Interviewer: What is the target, and where does the binder sit?

Designer: It is a bacterial isoaspartyl peptidase/L-asparaginase. A 94-residue minibinder lies against a mostly helical surface bordered by loops. All structures and binding effects here are computed predictions rather than measurements.

Interviewer: The target sequence is: MGRFELYTEQLSAPAVVIHGGAGNYLETTTEADRLARGRVLLDTAHGGMANLGVEGPRAAVLASVMIMESDVRFNAGLGSKLQRDGMVRVSAALMSGRDLRLSAVYNVGGCLHPSELANILHTRGDRNLDGEGAAQLMHEMGIDTVDLRTPQTIERWRSLIEKGEEADMEGAIGDSGLGGLERARAAGLDVPENMKDLPPEGERYGTVGAVAVGEDGELWACTSTGGRGHEHPGRVSDTPTPAGTYACSRVAISATGFGEQIMELNVTGRIATRILDGKSLHEALDQTFQEVVAHQGALGVIAVTDDGWAGYAYSTDACGVAWVDGAGSTHIDPHGRSEAD

The starting binder is: MSTRVAIFLGLLPGFAGKGYKNKDELLEDMRKLLPKFEAEKLKKFADYVEKYTKDDDTIKIVDPKGKLVLVPRKELVKVLKEAIKKAEEREKKE

A model of the two together, with the target as the first chain:
Amino acid sequence: MGRFELYTEQLSAPAVVIHGGAGNYLETTTEADRLARGRVLLDTAHGGMANLGVEGPRAAVLASVMIMESDVRFNAGLGSKLQRDGMVRVSAALMSGRDLRLSAVYNVGGCLHPSELANILHTRGDRNLDGEGAAQLMHEMGIDTVDLRTPQTIERWRSLIEKGEEADMEGAIGDSGLGGLERARAAGLDVPENMKDLPPEGERYGTVGAVAVGEDGELWACTSTGGRGHEHPGRVSDTPTPAGTYACSRVAISATGFGEQIMELNVTGRIATRILDGKSLHEALDQTFQEVVAHQGALGVIAVTDDGWAGYAYSTDACGVAWVDGAGSTHIDPHGRSEAD
Amino acid sequence: MSTRVAIFLGLLPGFAGKGYKNKDELLEDMRKLLPKFEAEKLKKFADYVEKYTKDDDTIKIVDPKGKLVLVPRKELVKVLKEAIKKAEEREKKE
């Protein structure tokens, strides 16, 4: 039954580990598309490592996530999935393992870099803001709102409304599909000007995250998401919560997948506690994912430890993962790399 | 020929909130701002770029407004080396 992938490797600190989301996309994508995704992720990890050399592991995770938030192919920042009302709202968290300090923004509209807001909040007393508070922070800091929609995400959203596909039966969503297209038109959805030169529509990548370890073992985690898509405008993902983004003295973890399950299973907490109690990263991931699959969970994680173990596990059919370390070692998940190597 | 290493400028001092129309505007600001950084940090950055890219690569840079600016590796490395030299000269004056 245990249908999950698990891989761990000892790296040479410093190291940057990223994900571009877990999902069931092998039947709907080509090998060429998956190889291209792997290349994008590896290039992003190199970007994170370059920033690590300047400002440490905090800068590495922020740079990695912010690069992906600017890439329309990921469900984070620009190109995020639309909620049922036709709008994009985003969430992100940043966590220091050394300080055991988490900052986050929840469900904020028009924010290209919710991870930047999390970074701004990281030194404040009030470190976790809802969407209204985050919007006030954006105004306070002079950060402009951006239309985060793309032609591809708008068309996907229209398709779901026209089919009458709703999450009503699965998640306490009030209205049926009746009037959904009318609400979209009233929202004034249009093709964003910045999207005119986008590549042809392909399979969308997912939620994004990064974990990093510095030369001295300092750990950071950052996760960013546009949400599940076609969800209630008030829905909260795992991403800004400790269940989606976590770091302590021993491990940094970022999660992706079905956010309700990630929170209900407390996935990051299970992994972190097992490692703090003396299990290896491999053992902690293995035990936790046996529990995930027993609960029929659809999710994945990346992790890195203070002593340089990196790893991932996922119960979906794929999860985009890449890493790079200070000695030049690299890795890409099995579906994002050539079988020849 | 292919795009490698992505760099995010928005986390670096002096770059916050800046947007660029093209690579020439970006490189000019880098020439002005990067020499103010610690020379050792600039060296680490330049070394990483040179180690993990090839001469004919294009470097993807994300500006603080999220726009992708494509810069030839050779031009970026030249700007970085010039900035390092200036940063070293400034540090010796201390």

Is V5M predicted to strengthen or weaken binding?

Designer: It is predicted to strengthen it, and the variant becomes the working design, on which the next trial builds. In the binder's first strand, both valine and methionine rest against target His46. The longer, more flexible side chain may fit that ring better.

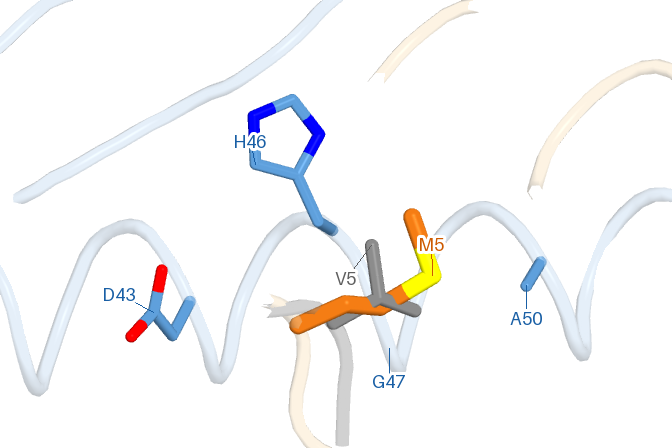
V5M near target His46, with the old side chain gray, the new one orange and target residues blue. Only one of the repeated predictions is pictured each time, with dashes for its possible hydrogen bonds; the description keeps to bonds found in a majority of the models.

Interviewer: How would you classify P64H: enhancing, neutral or detrimental?

Designer: Enhancing for predicted affinity, so it stays. The binder's loop proline only grazes target His113, whereas histidine hydrogen-bonds to target Glu116. Proline has no donor to offer that carboxylate, which may explain the gain.

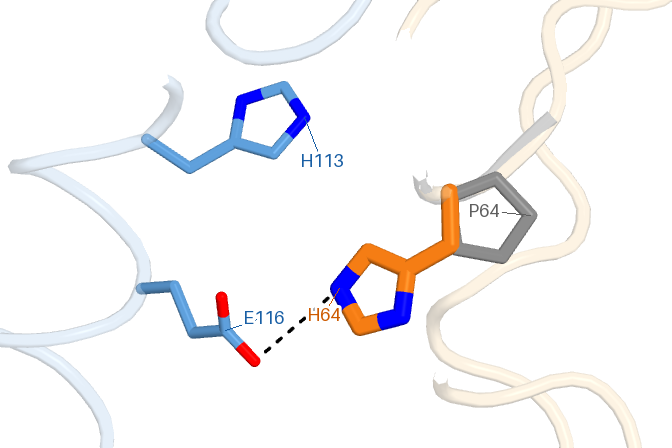
P64H with target His113 and Glu116.

Interviewer: Would Y52N be preferred over the working design?

Designer: Yes, it is predicted to bind better and is kept. Tyr52, in the binder's second helix, contacts target His46 and Gly328 and hydrogen-bonds to the latter's backbone. Asparagine retains only the His46 contact, so the contacts don't explain the improvement.

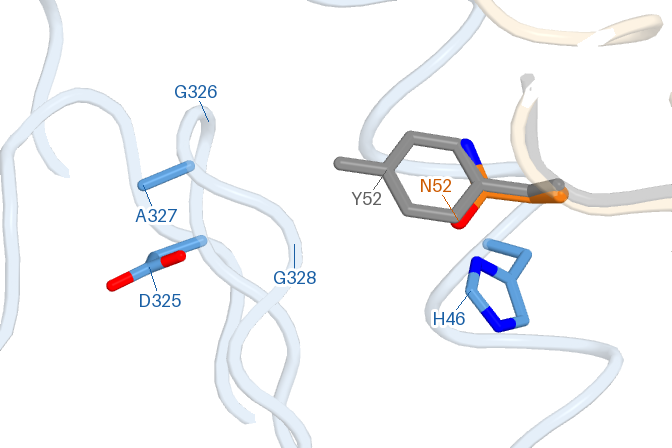
Y52N with target His46 and Asp325 through Gly328.

Interviewer: Is binding diminished with F8H, or does it hold up?

Designer: Predicted binding is diminished, so the binder keeps Phe8. Either ring reaches from the first strand to target Ala63, Met66 and Ile67, but with histidine, binder Val62 loses touch with Ile67. A smaller, more polar ring probably suits this hydrophobic patch less well.

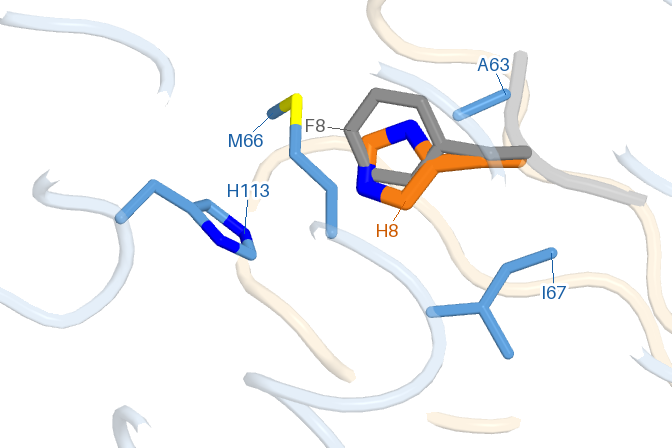
F8H with target Ala63, Met66, Ile67 and His113.

Interviewer: Do F37M and L68S together strengthen or weaken binding?

Designer: They are predicted to strengthen it, and both carry forward. In a binder loop, Met37 brushes target Val54, where phenylalanine has no lasting contact. Position 68, in the third strand, has none with either residue. Elsewhere, binder Leu12 meets Val54, binder Lys60 forms a salt bridge with target Asp71, and binder His64 gains a backbone hydrogen bond to target His113. Binder Lys41 loses its hydrogen bond to Val54's backbone. The benefit may be indirect, and neither mutation can be credited alone.

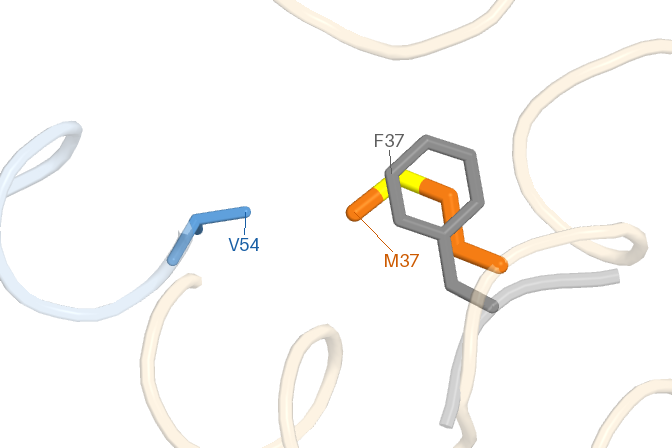
F37M with target Val54.

Interviewer: Is F8Y enhancing, neutral or detrimental?

Designer: Neutral for predicted affinity, so Phe8 remains. Tyrosine preserves the contacts with target Ala63, Met66, Ile67 and His113 and adds a hydrogen bond to His113. However, binder His64 loses its backbone bond to that residue, and binder Leu11 loses target Ala59. These changes may cancel out.

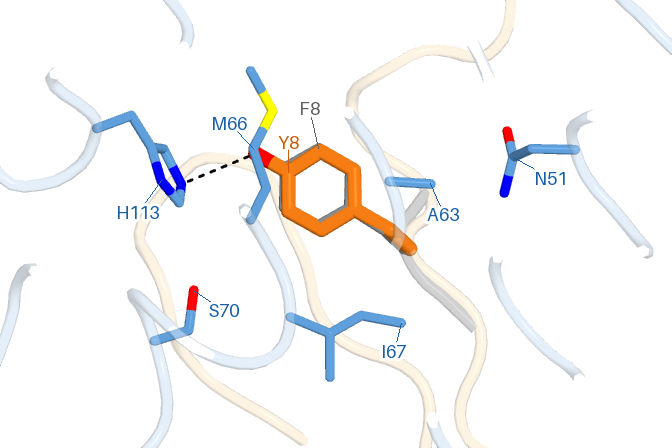
F8Y with target Ala63, Met66, Ile67 and His113.

Interviewer: Would T3K be a better choice for engaging the target?

Designer: No, neither version is predicted to bind better, and Thr3 stays. Both residues only skim target Asp43 from a binder loop. Despite its opposite charge, lysine forms no salt bridge.

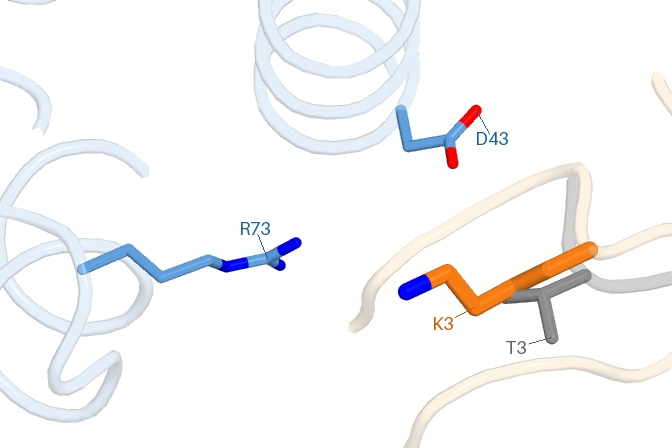
T3K with target Asp43 and Arg73.

Interviewer: Does I7V diminish binding?

Designer: No, predicted binding is about the same, and the binder retains Ile7. Either side chain in the first strand makes only glancing contact with target Ile67, so removing a methyl group probably costs little.

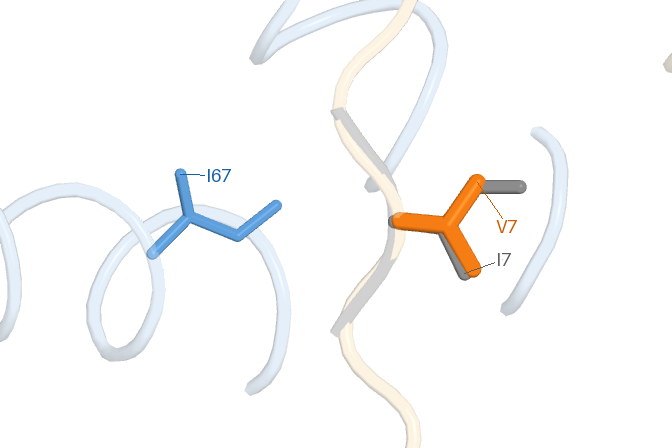
I7V with target Ile67.

Interviewer: Is K51Y expected to strengthen or weaken binding?

Designer: Neither; predicted binding hardly moves, so Lys51 stays. This lysine in the binder's second helix just reaches target Ala327, while tyrosine finds no consistent partner. Binder His64 settles against target Glu116, without evident benefit.

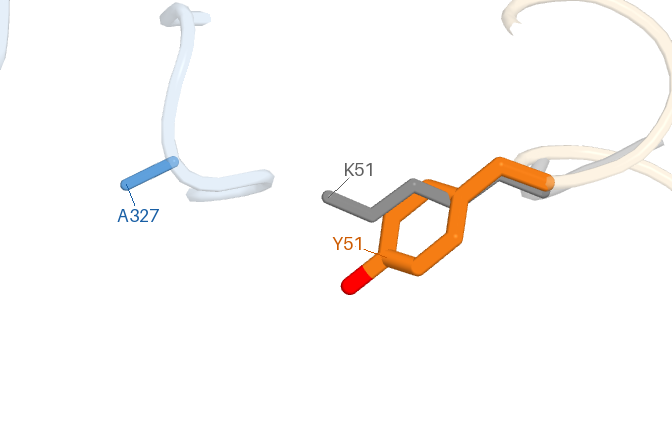
K51Y with target Ala327.

Interviewer: How would you classify the effect of A6I?

Designer: As neutral for computed affinity, and it is not adopted. Ala6, in the binder's first strand, touches target Ile67, and its backbone hydrogen-bonds to the backbones of target Asp43 and Gly47. Isoleucine adds packing against Asp43 but gives up the Gly47 bond. Binder Lys60 also loses its bridge to target Asp71, and binder Val62 its contact with Ile67. The extra bulk seems to cost as much as it brings.

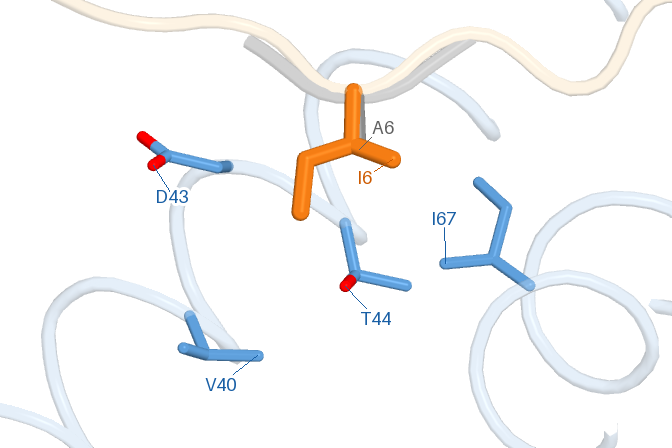
A6I with target Val40, Asp43, Thr44 and Ile67.

Interviewer: Would R4H be preferred over the working design?

Designer: No, they are predicted to bind about equally, so Arg4 remains. This binder loop arginine lies near target Arg39, another positive charge. Histidine removes that pairing and lightly touches target Arg39, Asp43 and His46. Hydrogen bonds also appear from binder Thr3 to Asp43 and from binder Phe8's backbone to target Asn51. The contacts leave it unclear why this brings no gain.

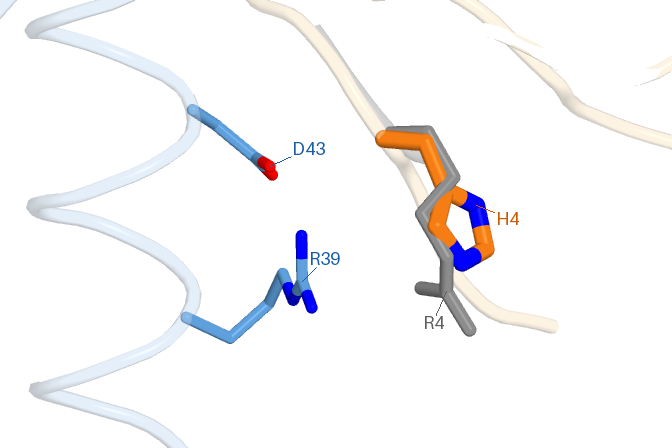
R4H with target Arg39 and Asp43.

Interviewer: Is binding diminished in the L11M variant?

Designer: No, modelled binding is essentially unchanged, and Leu11 stays. From a binder loop, both side chains nestle against target Ala59, Leu62 and Ala63, while the variant adds packing between binder His64 and target Glu116. Either hydrophobic residue apparently fills this spot.

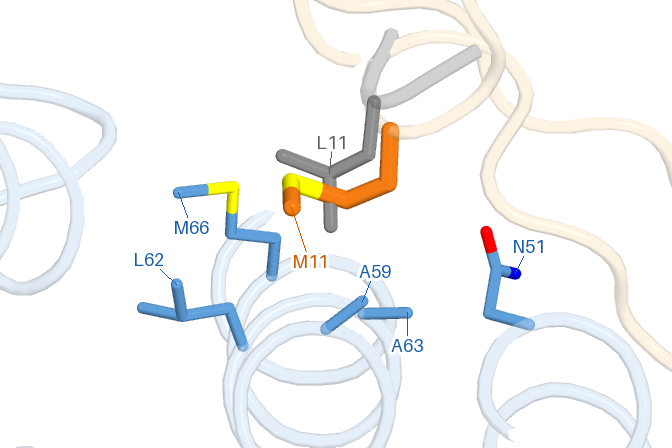
L11M with target Ala59, Leu62, Ala63 and Met66.

Interviewer: Do M5R and A6K together strengthen or weaken binding?

Designer: They are predicted to weaken it, so both are dropped. Binder Arg5 still contacts target His46 and gains a salt bridge with target Asp43. Binder Lys6 still touches target Ile67 and bridges to target Asp71, but binder Lys60 loses that partner. Lys6 also sits near the positive target Arg73 and lacks alanine's backbone bonds to target Asp43 and Gly47. Repulsion and lost bonds may outweigh the new bridges, though neither mutation is tested alone.

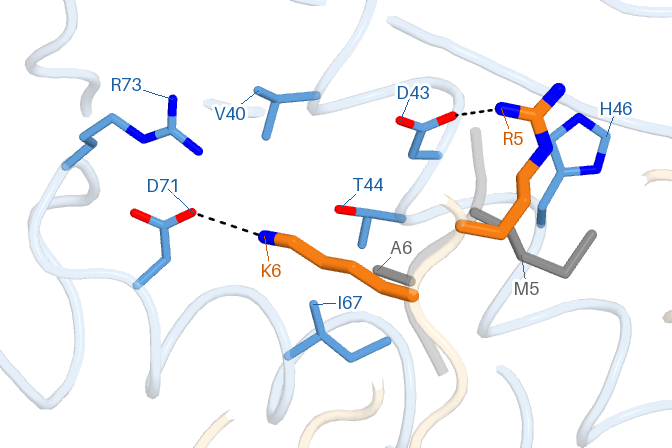
M5R and A6K with target Asp43, His46, Ile67, Asp71 and Arg73.

Interviewer: Is L12S enhancing, neutral or detrimental?

Designer: Neutral in the predictions, so the binder keeps Leu12. Serine trades this loop's contact with target Val54 for a hydrogen bond to target Leu52's backbone. Binder Pro13 now meets target Gly53, and binder Leu34 and Met37 meet Leu52. Meanwhile, binder Lys41 and Phe45 leave Val54, and Lys41 loses its salt bridge with target Glu55. One arrangement seems to replace another of similar worth.

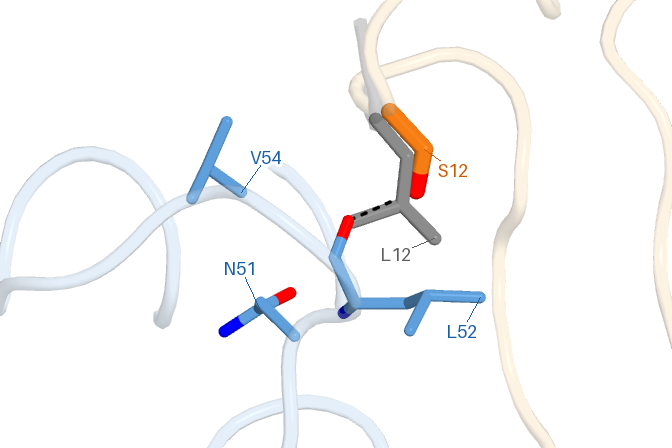
L12S with target Asn51, Leu52 and Val54.

Interviewer: Would N52H be preferred for engaging the target?

Designer: No, neither is expected to bind better, and binder Asn52 remains. Both lean against target His46. Since both are smaller than tyrosine, this position may favor less bulk.

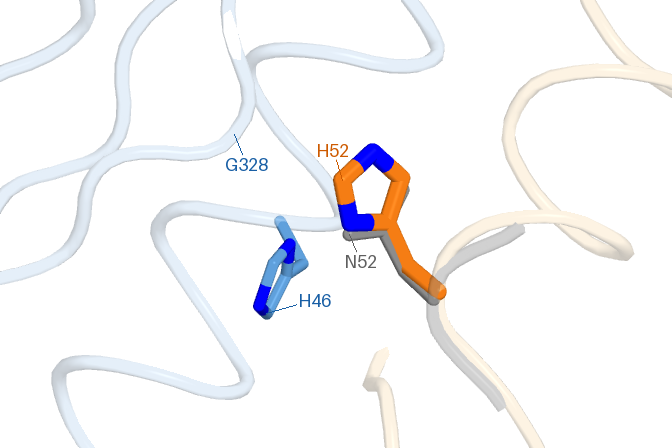
N52H with target His46 and Gly328.

Interviewer: Which design is best overall?

Designer: The one carrying V5M, F37M, Y52N, P64H and L68S. It is predicted to bind far better than the start, with a confidently modelled interface. Its sequence is: MSTRMAIFLGLLPGFAGKGYKNKDELLEDMRKLLPKMEAEKLKKFADYVEKNTKDDDTIKIVDHKGKSVLVPRKELVKVLKEAIKKAEEREKKE

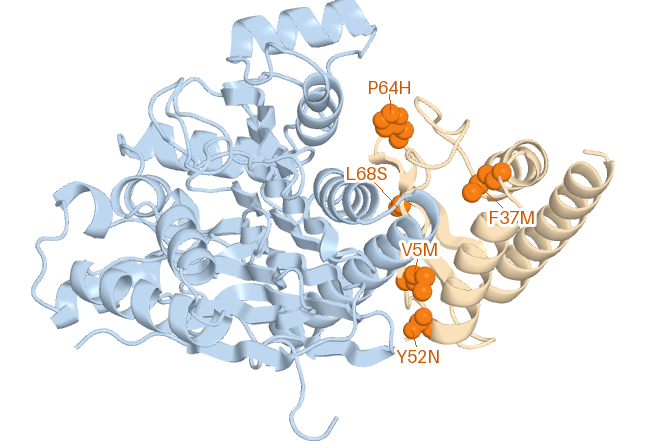
The final complex, with the target pale blue, the binder pale orange and side chains that differ from the start as orange spheres.

Interviewer: What does this target want from a binder?

Designer: The predictions favor hydrophobic cover for target Ala59, Leu62, Ala63, Met66 and Ile67. The binder supplies it with phenylalanine or tyrosine at 8, leucine or methionine at 11, and Val62. Around target His46, they favor binder Met5 and asparagine or histidine at 52. Binder Tyr48 also hydrogen-bonds to His46, and binder Phe45 covers target Ala50 and Val54, though neither is varied.

Among polar contacts, the favored design pairs binder His64 with target Glu116 and His113, binder Lys60 with target Asp71, and binder Lys41 with target Glu55. Alanine at binder position 6 best preserves the backbone hydrogen bonds, and Met37 and Ser68 are supported only as a pair.

The predictions argue against histidine at binder position 8, tyrosine at 52, and positive charges at 5 and 6 together. They also suggest weighing any new hydrogen bond or salt bridge against the contacts it displaces.